Side-chain replacements in a minibinder against a Saprospiraceae DUF721 protein

Target, a DUF721 domain-containing protein from Saprospiraceae (possibly just one domain of it): MQGDNNRPLKEWLQVFAQSPQLRAKLYQTRIEKMWVELMGPVISGYTQRIKLDGHVLLLFIESSSLKSELTIMKENIRTLVNERLGEDFVTEVRVL

Starting binder, 81 residues: SEAEAPAVEIFRQVFEVPDPENARPLRRLLRRESRRVVRMVARRTGDPRLVRRVARVFARLMRRFERRVREVRREARAAAQ

Predicted structure:
Amino acid sequence: MQGDNNRPLKEWLQVFAQSPQLRAKLYQTRIEKMWVELMGPVISGYTQRIKLDGHVLLLFIESSSLKSELTIMKENIRTLVNERLGEDFVTEVRVL
Amino acid sequence: SEAEAPAVEIFRQVFEVPDPENARPLRRLLRRESRRVVRMVARRTGDPRLVRRVARVFARLMRRFERRVREVRREARAAAQ
């Protein structure tokens, strides 16, 4: 009788593909590439840096008034980003 | 193949990263995670043929990754001139 130690190749490669560290790094890169399209040229122009720290999206914004506006819209940003990723990966947005 | 699709998808997304600064940390992360999975296969299955199959997939994909990194670095140097 075959035991539980005989898993298909695909399932083991899925363990690799589900690495949180790999996914965070790749999703950060995708968000960076799509940021202008996602938020437009004005917001993108004031965005100094984007960092995905685990599941927290950090937005470094160089305008005080824009920081305030984006902070109010954090949940909208989170939803928009997750829709483009195809997964509810981002759990929190912080505007810095 | 279809069985390799999950790993191929991760490496495909890596190939879309044009940032040479990400190459070393990303290479370390890919190597660390692939080695972790190979060890897990060995411990959990005791099947040396499956271990070799998984390891060969990662080795092939890592070679493609390194080729892509060299290409991106060459393109960045050319653009800077």
């Amino acid at each position: 009788m075959q035991g539980d130690n005989n898993r298909p190749l695909k399932e083991w490669l899925q363990v690799f593909a589900q690495s949180p560290q790999l996914r965070a790094k790749l999703y950060q890169t995708r968000i960076e590439k799509m940021w202008v399209e996602l938020m437009g040229p004005v917001i993108s122009g004031y965005t100094q840096r984007i960092k995905l720290d685990g599941h927290v999206l950090l937005l470094f914004i160089e305008s005080s008034s824009l920081k305030s506006e984006l902070t109010i819209m954090k949940e909208n940003i989170r939803t928009l980003v997750n829709e483009r990723l195809g997964e509810d990966f981002v759990t929190e947005v912080r505007v810095l | 193949s279809e069985a390799e699709a999950p790993a191929v998808e991760i490496f495909r997304q890596v190939f879309e990263v044009p940032d040479p600064e990400n190459a070393r940390p990303l290479r370390r992360l890919l190597r660390r995670e692939s080695r972790r999975v190979v060890r897990m296969v060995a411990r959990r299955t005791g099947d040396p043929r499956l271990v070799r199959r998984v390891a060969r997939v990662f080795a092939r994909l890592m070679r493609r990754f390194e080729r892509r990194v060299r290409e991106v670095r060459r393109e960045a140097r050319a653009a800077a001139q």

The site was a mostly helical stretch of the target, with hydrophobic Leu9, Trp12, Leu13, Phe16, Leu22 and Leu26, and basic Lys25, Arg30 and Lys33 toward one end. Three binder helices covered it. The first ran from target Leu9 to Lys33, the second lay against target Trp12, Phe16 and Leu22, and the third met target Leu9, Leu13 and Phe16.

All structures and binding outcomes here were computed, not measured. Each candidate was made from, and compared with, the parent sequence, meaning the best design up to that point.

1. Aspartate in place of Glu2, with histidine in place of Val41, was predicted to be severely detrimental to binding relative to the parent sequence. Binder Val41, in helix 2, had rested against target Trp12, whereas Glu2 had only grazed target Lys10. The candidate could not be placed reliably on the target, so its new contacts were unknown. A larger, polar ring may have fitted poorly where the valine had been, though the two replacements were not separated.

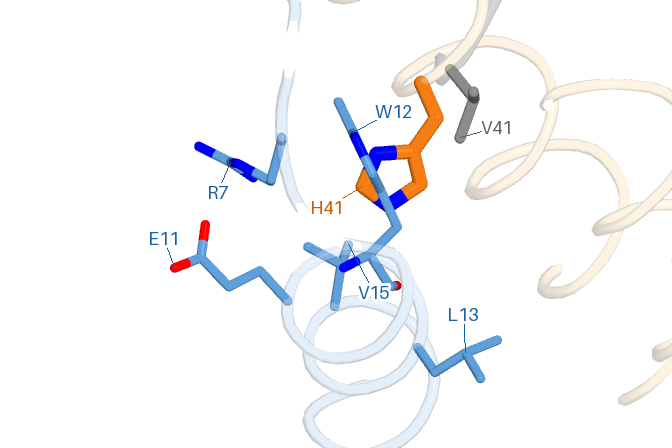
Histidine in place of Val41, overlaid on the parent's pose near target Arg7, Glu11, Trp12, Leu13 and Val15, with the old side chain gray, the new one orange and target residues blue. The close-ups each come from a single predicted structure, whose polar contacts are dashed; only those that persist from model to model count as bonds in the text.

2. Tryptophan in place of Phe58 produced far looser predicted binding than the parent sequence. From helix 3, the phenylalanine had contacted both Leu13 and Phe16 of the target. With tryptophan, no trustworthy arrangement of the complex emerged. Both residues are aromatic, so the likely problem was shape, with too little room for the larger indole.

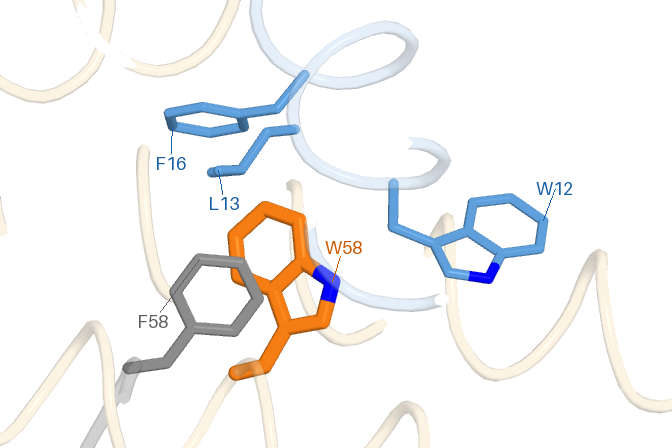
Tryptophan in place of Phe58, with target Trp12, Leu13 and Phe16.

3. With aspartate in place of Glu2 and valine in place of Arg44, modelled binding moved neither up nor down appreciably. Valine kept the helix 2 contact with target Trp12 and removed a positive charge near target Arg7, while binder Gln13 lost its contact with target Leu26. Position 2 still only brushed target Lys10. Because Asp2 was tolerated here, His41 became the likelier cause of the first candidate's result. The starting design remained the parent.

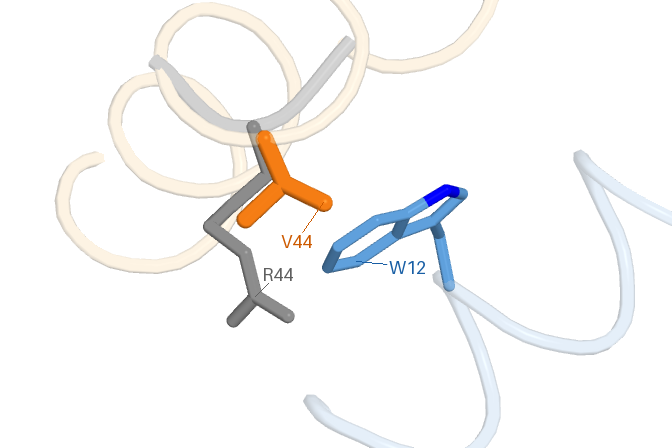
Valine in place of Arg44 beside target Trp12, with the parent binder overlaid on the new pose.

4. Tryptophan in place of Leu26 was predicted to be beneficial for binding relative to the parent sequence. The binder's leucine, in helix 2, had scarcely reached target Lys25. Tryptophan lay against both Lys25 and Leu26 of the target, and elsewhere binder Leu50 gained a contact with target Leu9. The broad ring presumably spanned a gap, covering the lysine's hydrocarbon stem and the neighbouring leucine. This replacement was carried forward.

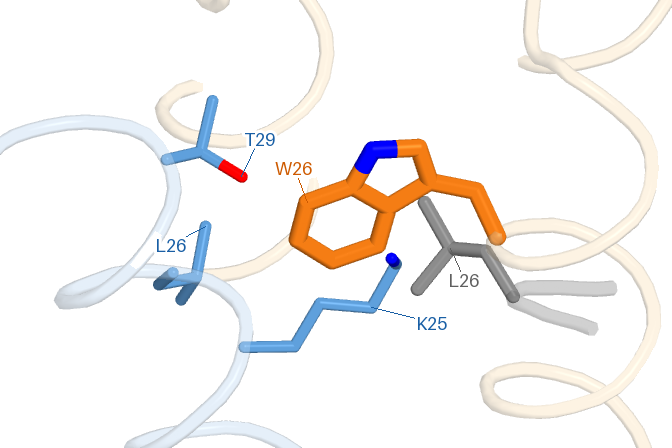
Tryptophan in place of binder Leu26, with target Lys25, Leu26 and Thr29.

5. Glutamate in place of Trp26, with alanine in place of Leu50, gave looser computed binding than the new parent. Glutamate stayed against target Lys25 and formed a salt bridge with it, but no longer reached target Leu26. In helix 3, alanine gave up the leucine's contacts with target Pro8 and Leu9. Binder Ala3 and Pro6 also lost contacts, although others appeared elsewhere. The charge pair apparently did not repay the lost nonpolar surface, but either replacement could have been responsible.

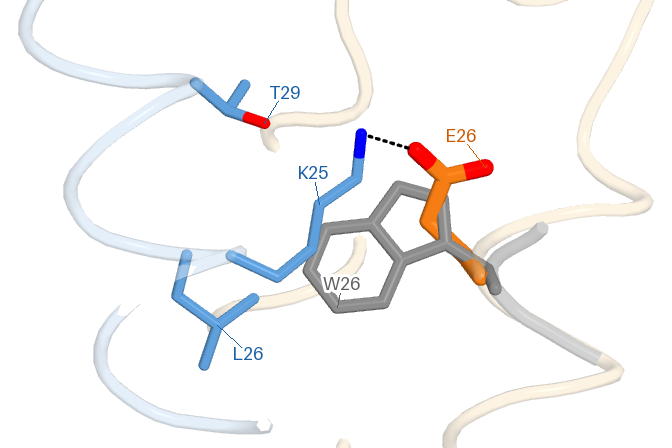
Glutamate in place of Trp26, with target Lys25, Leu26 and Thr29.

6. With methionine in place of Pro25 and asparagine in place of Phe58, predicted binding moved sharply downward. Methionine, in helix 2, made fuller contact with target Lys25 than proline had. Asparagine, however, only skimmed target Leu13 and Phe16, and binder Pro6 and Met40 lost contacts too. The methionine's share was unknown, but together with the second candidate this suggested that position 58 needed a hydrophobic group of about phenylalanine's size.

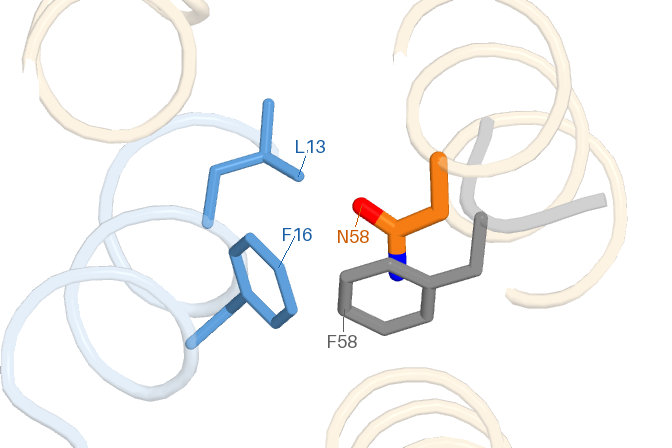
Asparagine in place of Phe58, with target Leu13 and Phe16.

7. Glutamine in place of Glu4, with methionine in place of Leu30, was expected to be detrimental to binding relative to the parent sequence. Binder Glu4, in helix 1, had leaned on target Leu13, and binder Leu30, in helix 2, on target Leu22. Both contacts became marginal, and methionine added only a faint touch on target Phe16, from which binder Phe11 withdrew. These conservative changes seemed to slacken the fit, though neither was tested alone.

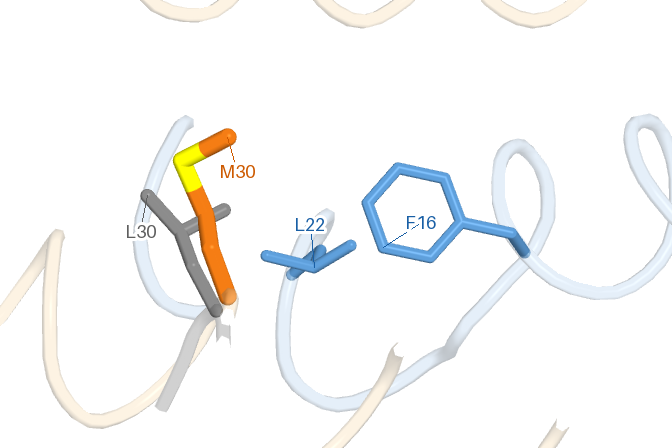
Methionine in place of Leu30, with target Phe16 and Leu22.

8. Alanine in place of Arg12 produced predicted binding about equivalent to the parent's. Neither side chain at this helix 1 position made a lasting contact with the target, which probably explained why losing the charge mattered so little. Binder Arg53 gained a hydrogen bond to the backbone of target Asn5 without evident benefit, and the replacement was not kept.

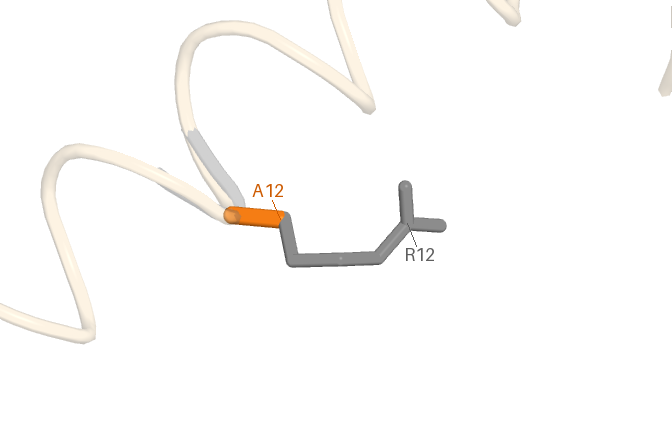
Alanine in place of Arg12, with no target residue near enough to draw.

9. With histidine in place of Ile10, modelled binding fell far below that of the parent sequence. The isoleucine had projected from helix 1 onto target Phe16, Ala17 and Leu26, whereas histidine retained only slight contact with Ala17. Binder Phe11 and Phe15 picked up contacts while Glu4 and Pro6 lost some, suggesting that the helix had shifted. The polar imidazole was probably a poor match for this greasy patch.

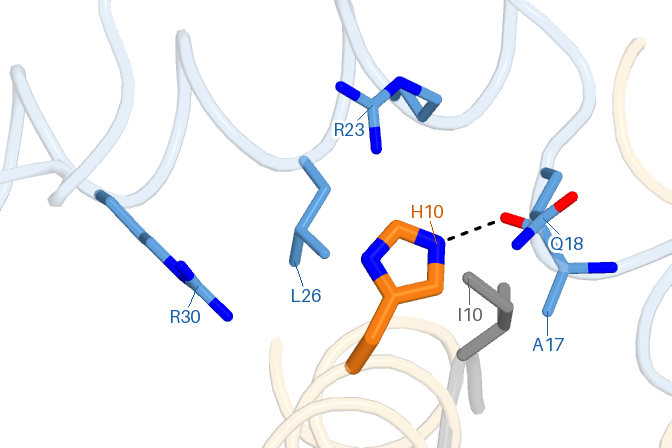
Histidine in place of Ile10, with the parent binder overlaid on the new pose, near target Ala17, Gln18, Arg23, Leu26 and Arg30.

10. Histidine in place of Glu2 was predicted to be neutral for binding. Like glutamate, it made only glancing contact with target Lys10, and a new contact between binder Val37 and target Trp12 made no clear difference. An acid near a lysine can look useful, but at this tip of helix 1 the charge appeared to contribute little. The parent was retained.

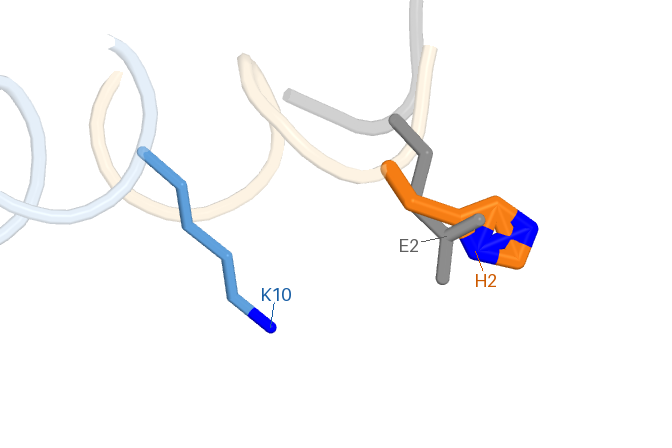
Histidine in place of Glu2, with target Lys10.

11. Arginine in place of Ala3, with leucine in place of Val14, led to looser predicted binding than the parent sequence. Both sat in helix 1. Alanine had nestled against target Asn6 and Leu9, while arginine lay against target Lys10 instead. Leucine, like valine, hardly reached target Leu26. Binder Pro6 lost target Lys10 and Leu13, and binder Ile10 lost target Phe16. Added bulk at either position may have unseated the helix.

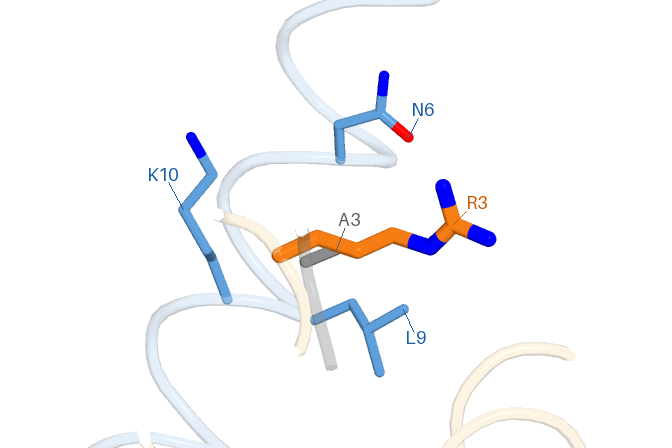
Arginine in place of Ala3, with target Asn6, Leu9 and Lys10.

12. With phenylalanine in place of Ile10 and valine in place of Pro18, computed binding moved strongly upward. Phenylalanine kept target Ala17 and Leu26 and exchanged Phe16 for Leu22. In the binder's loop, proline had grazed target Lys33 and valine made no persistent contact, but neighbouring Asp19 now formed a salt bridge with that lysine. Binder Trp26 also gained a hydrogen bond to target Thr29, while binder Ala7, Glu33 and Val37 shed some contacts. The ring may have filled the hydrophobic patch better, and removing proline may have freed the loop to position Asp19. The credit could not be divided, and both replacements were carried forward.

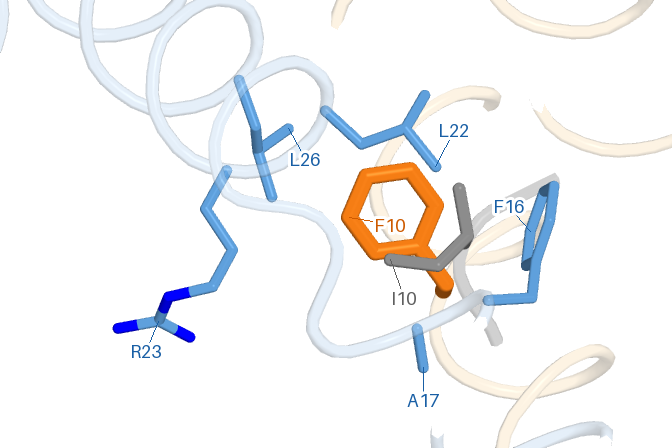
Phenylalanine in place of Ile10, with target Phe16, Ala17, Leu22, Arg23 and Leu26.

13. Methionine in place of Arg44 was expected to be neutral for binding relative to the updated parent. Methionine lay against target Trp12 as arginine had. This suggested that arginine's hydrocarbon stem was enough for the contact and its charge was dispensable. The replacement was not adopted.

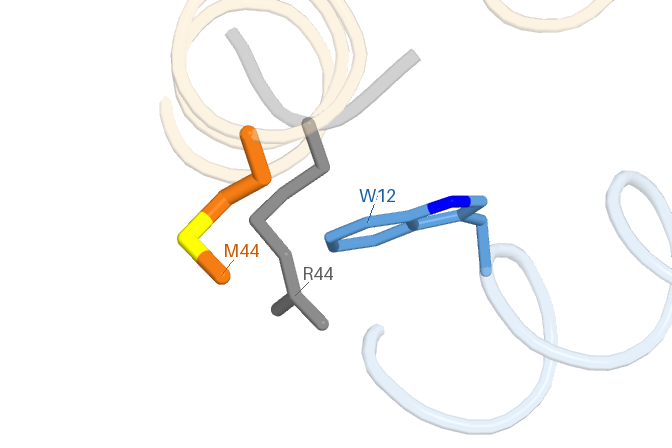
Methionine in place of Arg44, with target Trp12.

14. Histidine in place of Arg44 yielded much the same modelled binding as the parent sequence. The contact with target Trp12 persisted again, and binder Met40 gained one with target Val15. Arginine, valine, methionine and histidine had now all served here, so the position appeared permissive. Arg44 stayed.

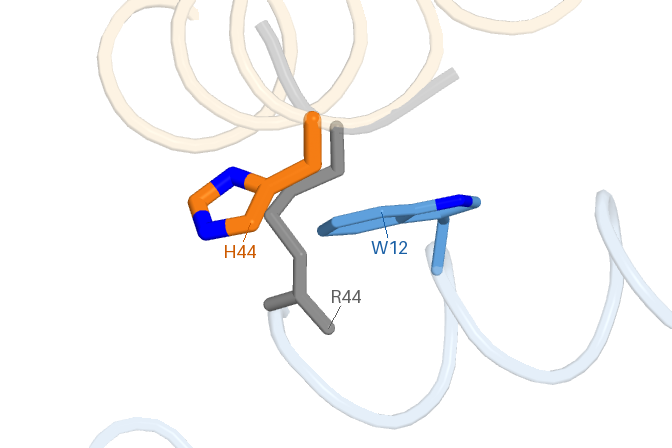
Histidine in place of Arg44, with target Trp12.

15. With tyrosine in place of Phe10 and isoleucine in place of Glu33, predicted binding showed no clear move in either direction. Tyrosine kept target Leu22 and Leu26, lost Ala17 and hydrogen-bonded to the Leu22 backbone. In helix 2, isoleucine kept target Phe16 and Leu22 and added Gln21, but gave up glutamate's hydrogen bond to target Ser19. Both replacements may have been harmless, or a gain may have cancelled a loss. Neither was kept.

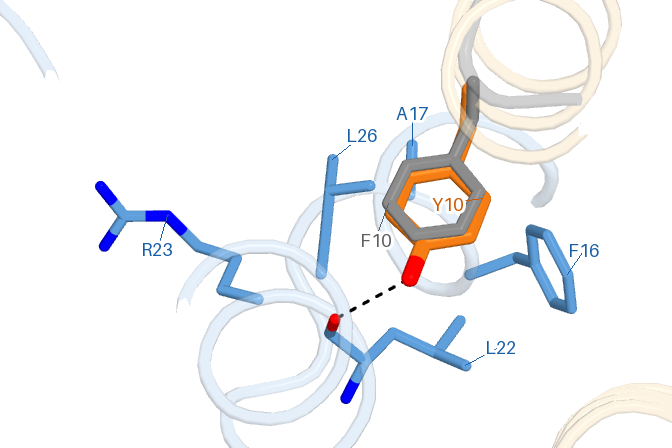
Tyrosine in place of Phe10, with target Phe16, Ala17, Leu22, Arg23 and Leu26.

16. Aspartate in place of Glu4 was predicted to be neutral for binding relative to the parent sequence. Glutamate had rested on target Leu13, whereas the shorter acid only brushed target Leu9 and Leu13. Binder Pro6 also lost its contact with Leu13. Close packing from position 4 thus seemed unnecessary in this background, and the parent was unchanged.

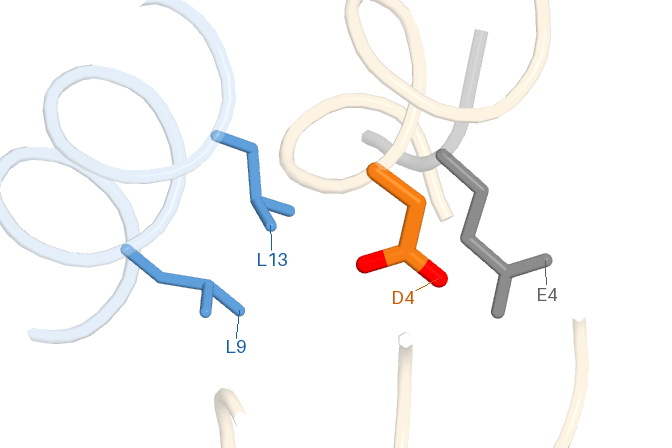
Aspartate in place of Glu4, with target Leu9 and Leu13.

The best design overall was candidate 12, with phenylalanine in place of Ile10, valine in place of Pro18 and tryptophan in place of Leu26. Its interface was modelled with confidence, and its predicted binding was far better than the starting design's.

Final sequence: SEAEAPAVEFFRQVFEVVDPENARPWRRLLRRESRRVVRMVARRTGDPRLVRRVARVFARLMRRFERRVREVRREARAAAQ

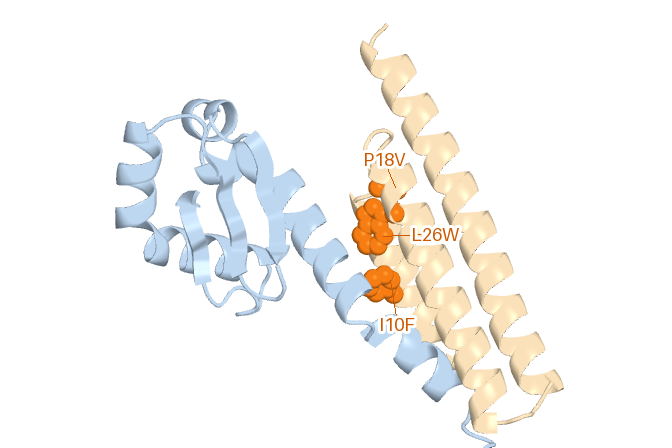
The final complex, with the target pale blue, the binder pale orange and the side chains that differ from the start as orange spheres.

For this target, the predictions favored broad hydrophobic coverage, with large rings facing target Ala17, Leu22, Lys25 and Leu26. Tryptophan at binder position 26 was the one gain traced to a single replacement. Position 10 suited a largely nonpolar side chain, with phenylalanine favored alongside Val18 and tyrosine tolerated alongside Ile33. Phenylalanine was the preferred fit at position 58, against target Leu13 and Phe16. In the final model, binder Val41 helped cover target Trp12 and binder Leu50 helped cover target Leu9. Polar links bordered this core, from binder Asp19, Gln13, Trp26 and Glu33 to target Lys33, Arg30, Thr29 and Ser19, respectively. Binder positions 2, 12 and 44 accepted changes but offered no gain.

The predictions argued most clearly against histidine at binder position 10 and tryptophan at 58. On the weaker evidence of paired replacements, they also disfavored polar residues at 41 and 58, glutamate at 26 with alanine at 50, glutamine at 4 with methionine at 30, and extra bulk at 3 and 14. Overall, they favored matching the shape of the nonpolar surface first, then adding salt bridges and hydrogen bonds around it.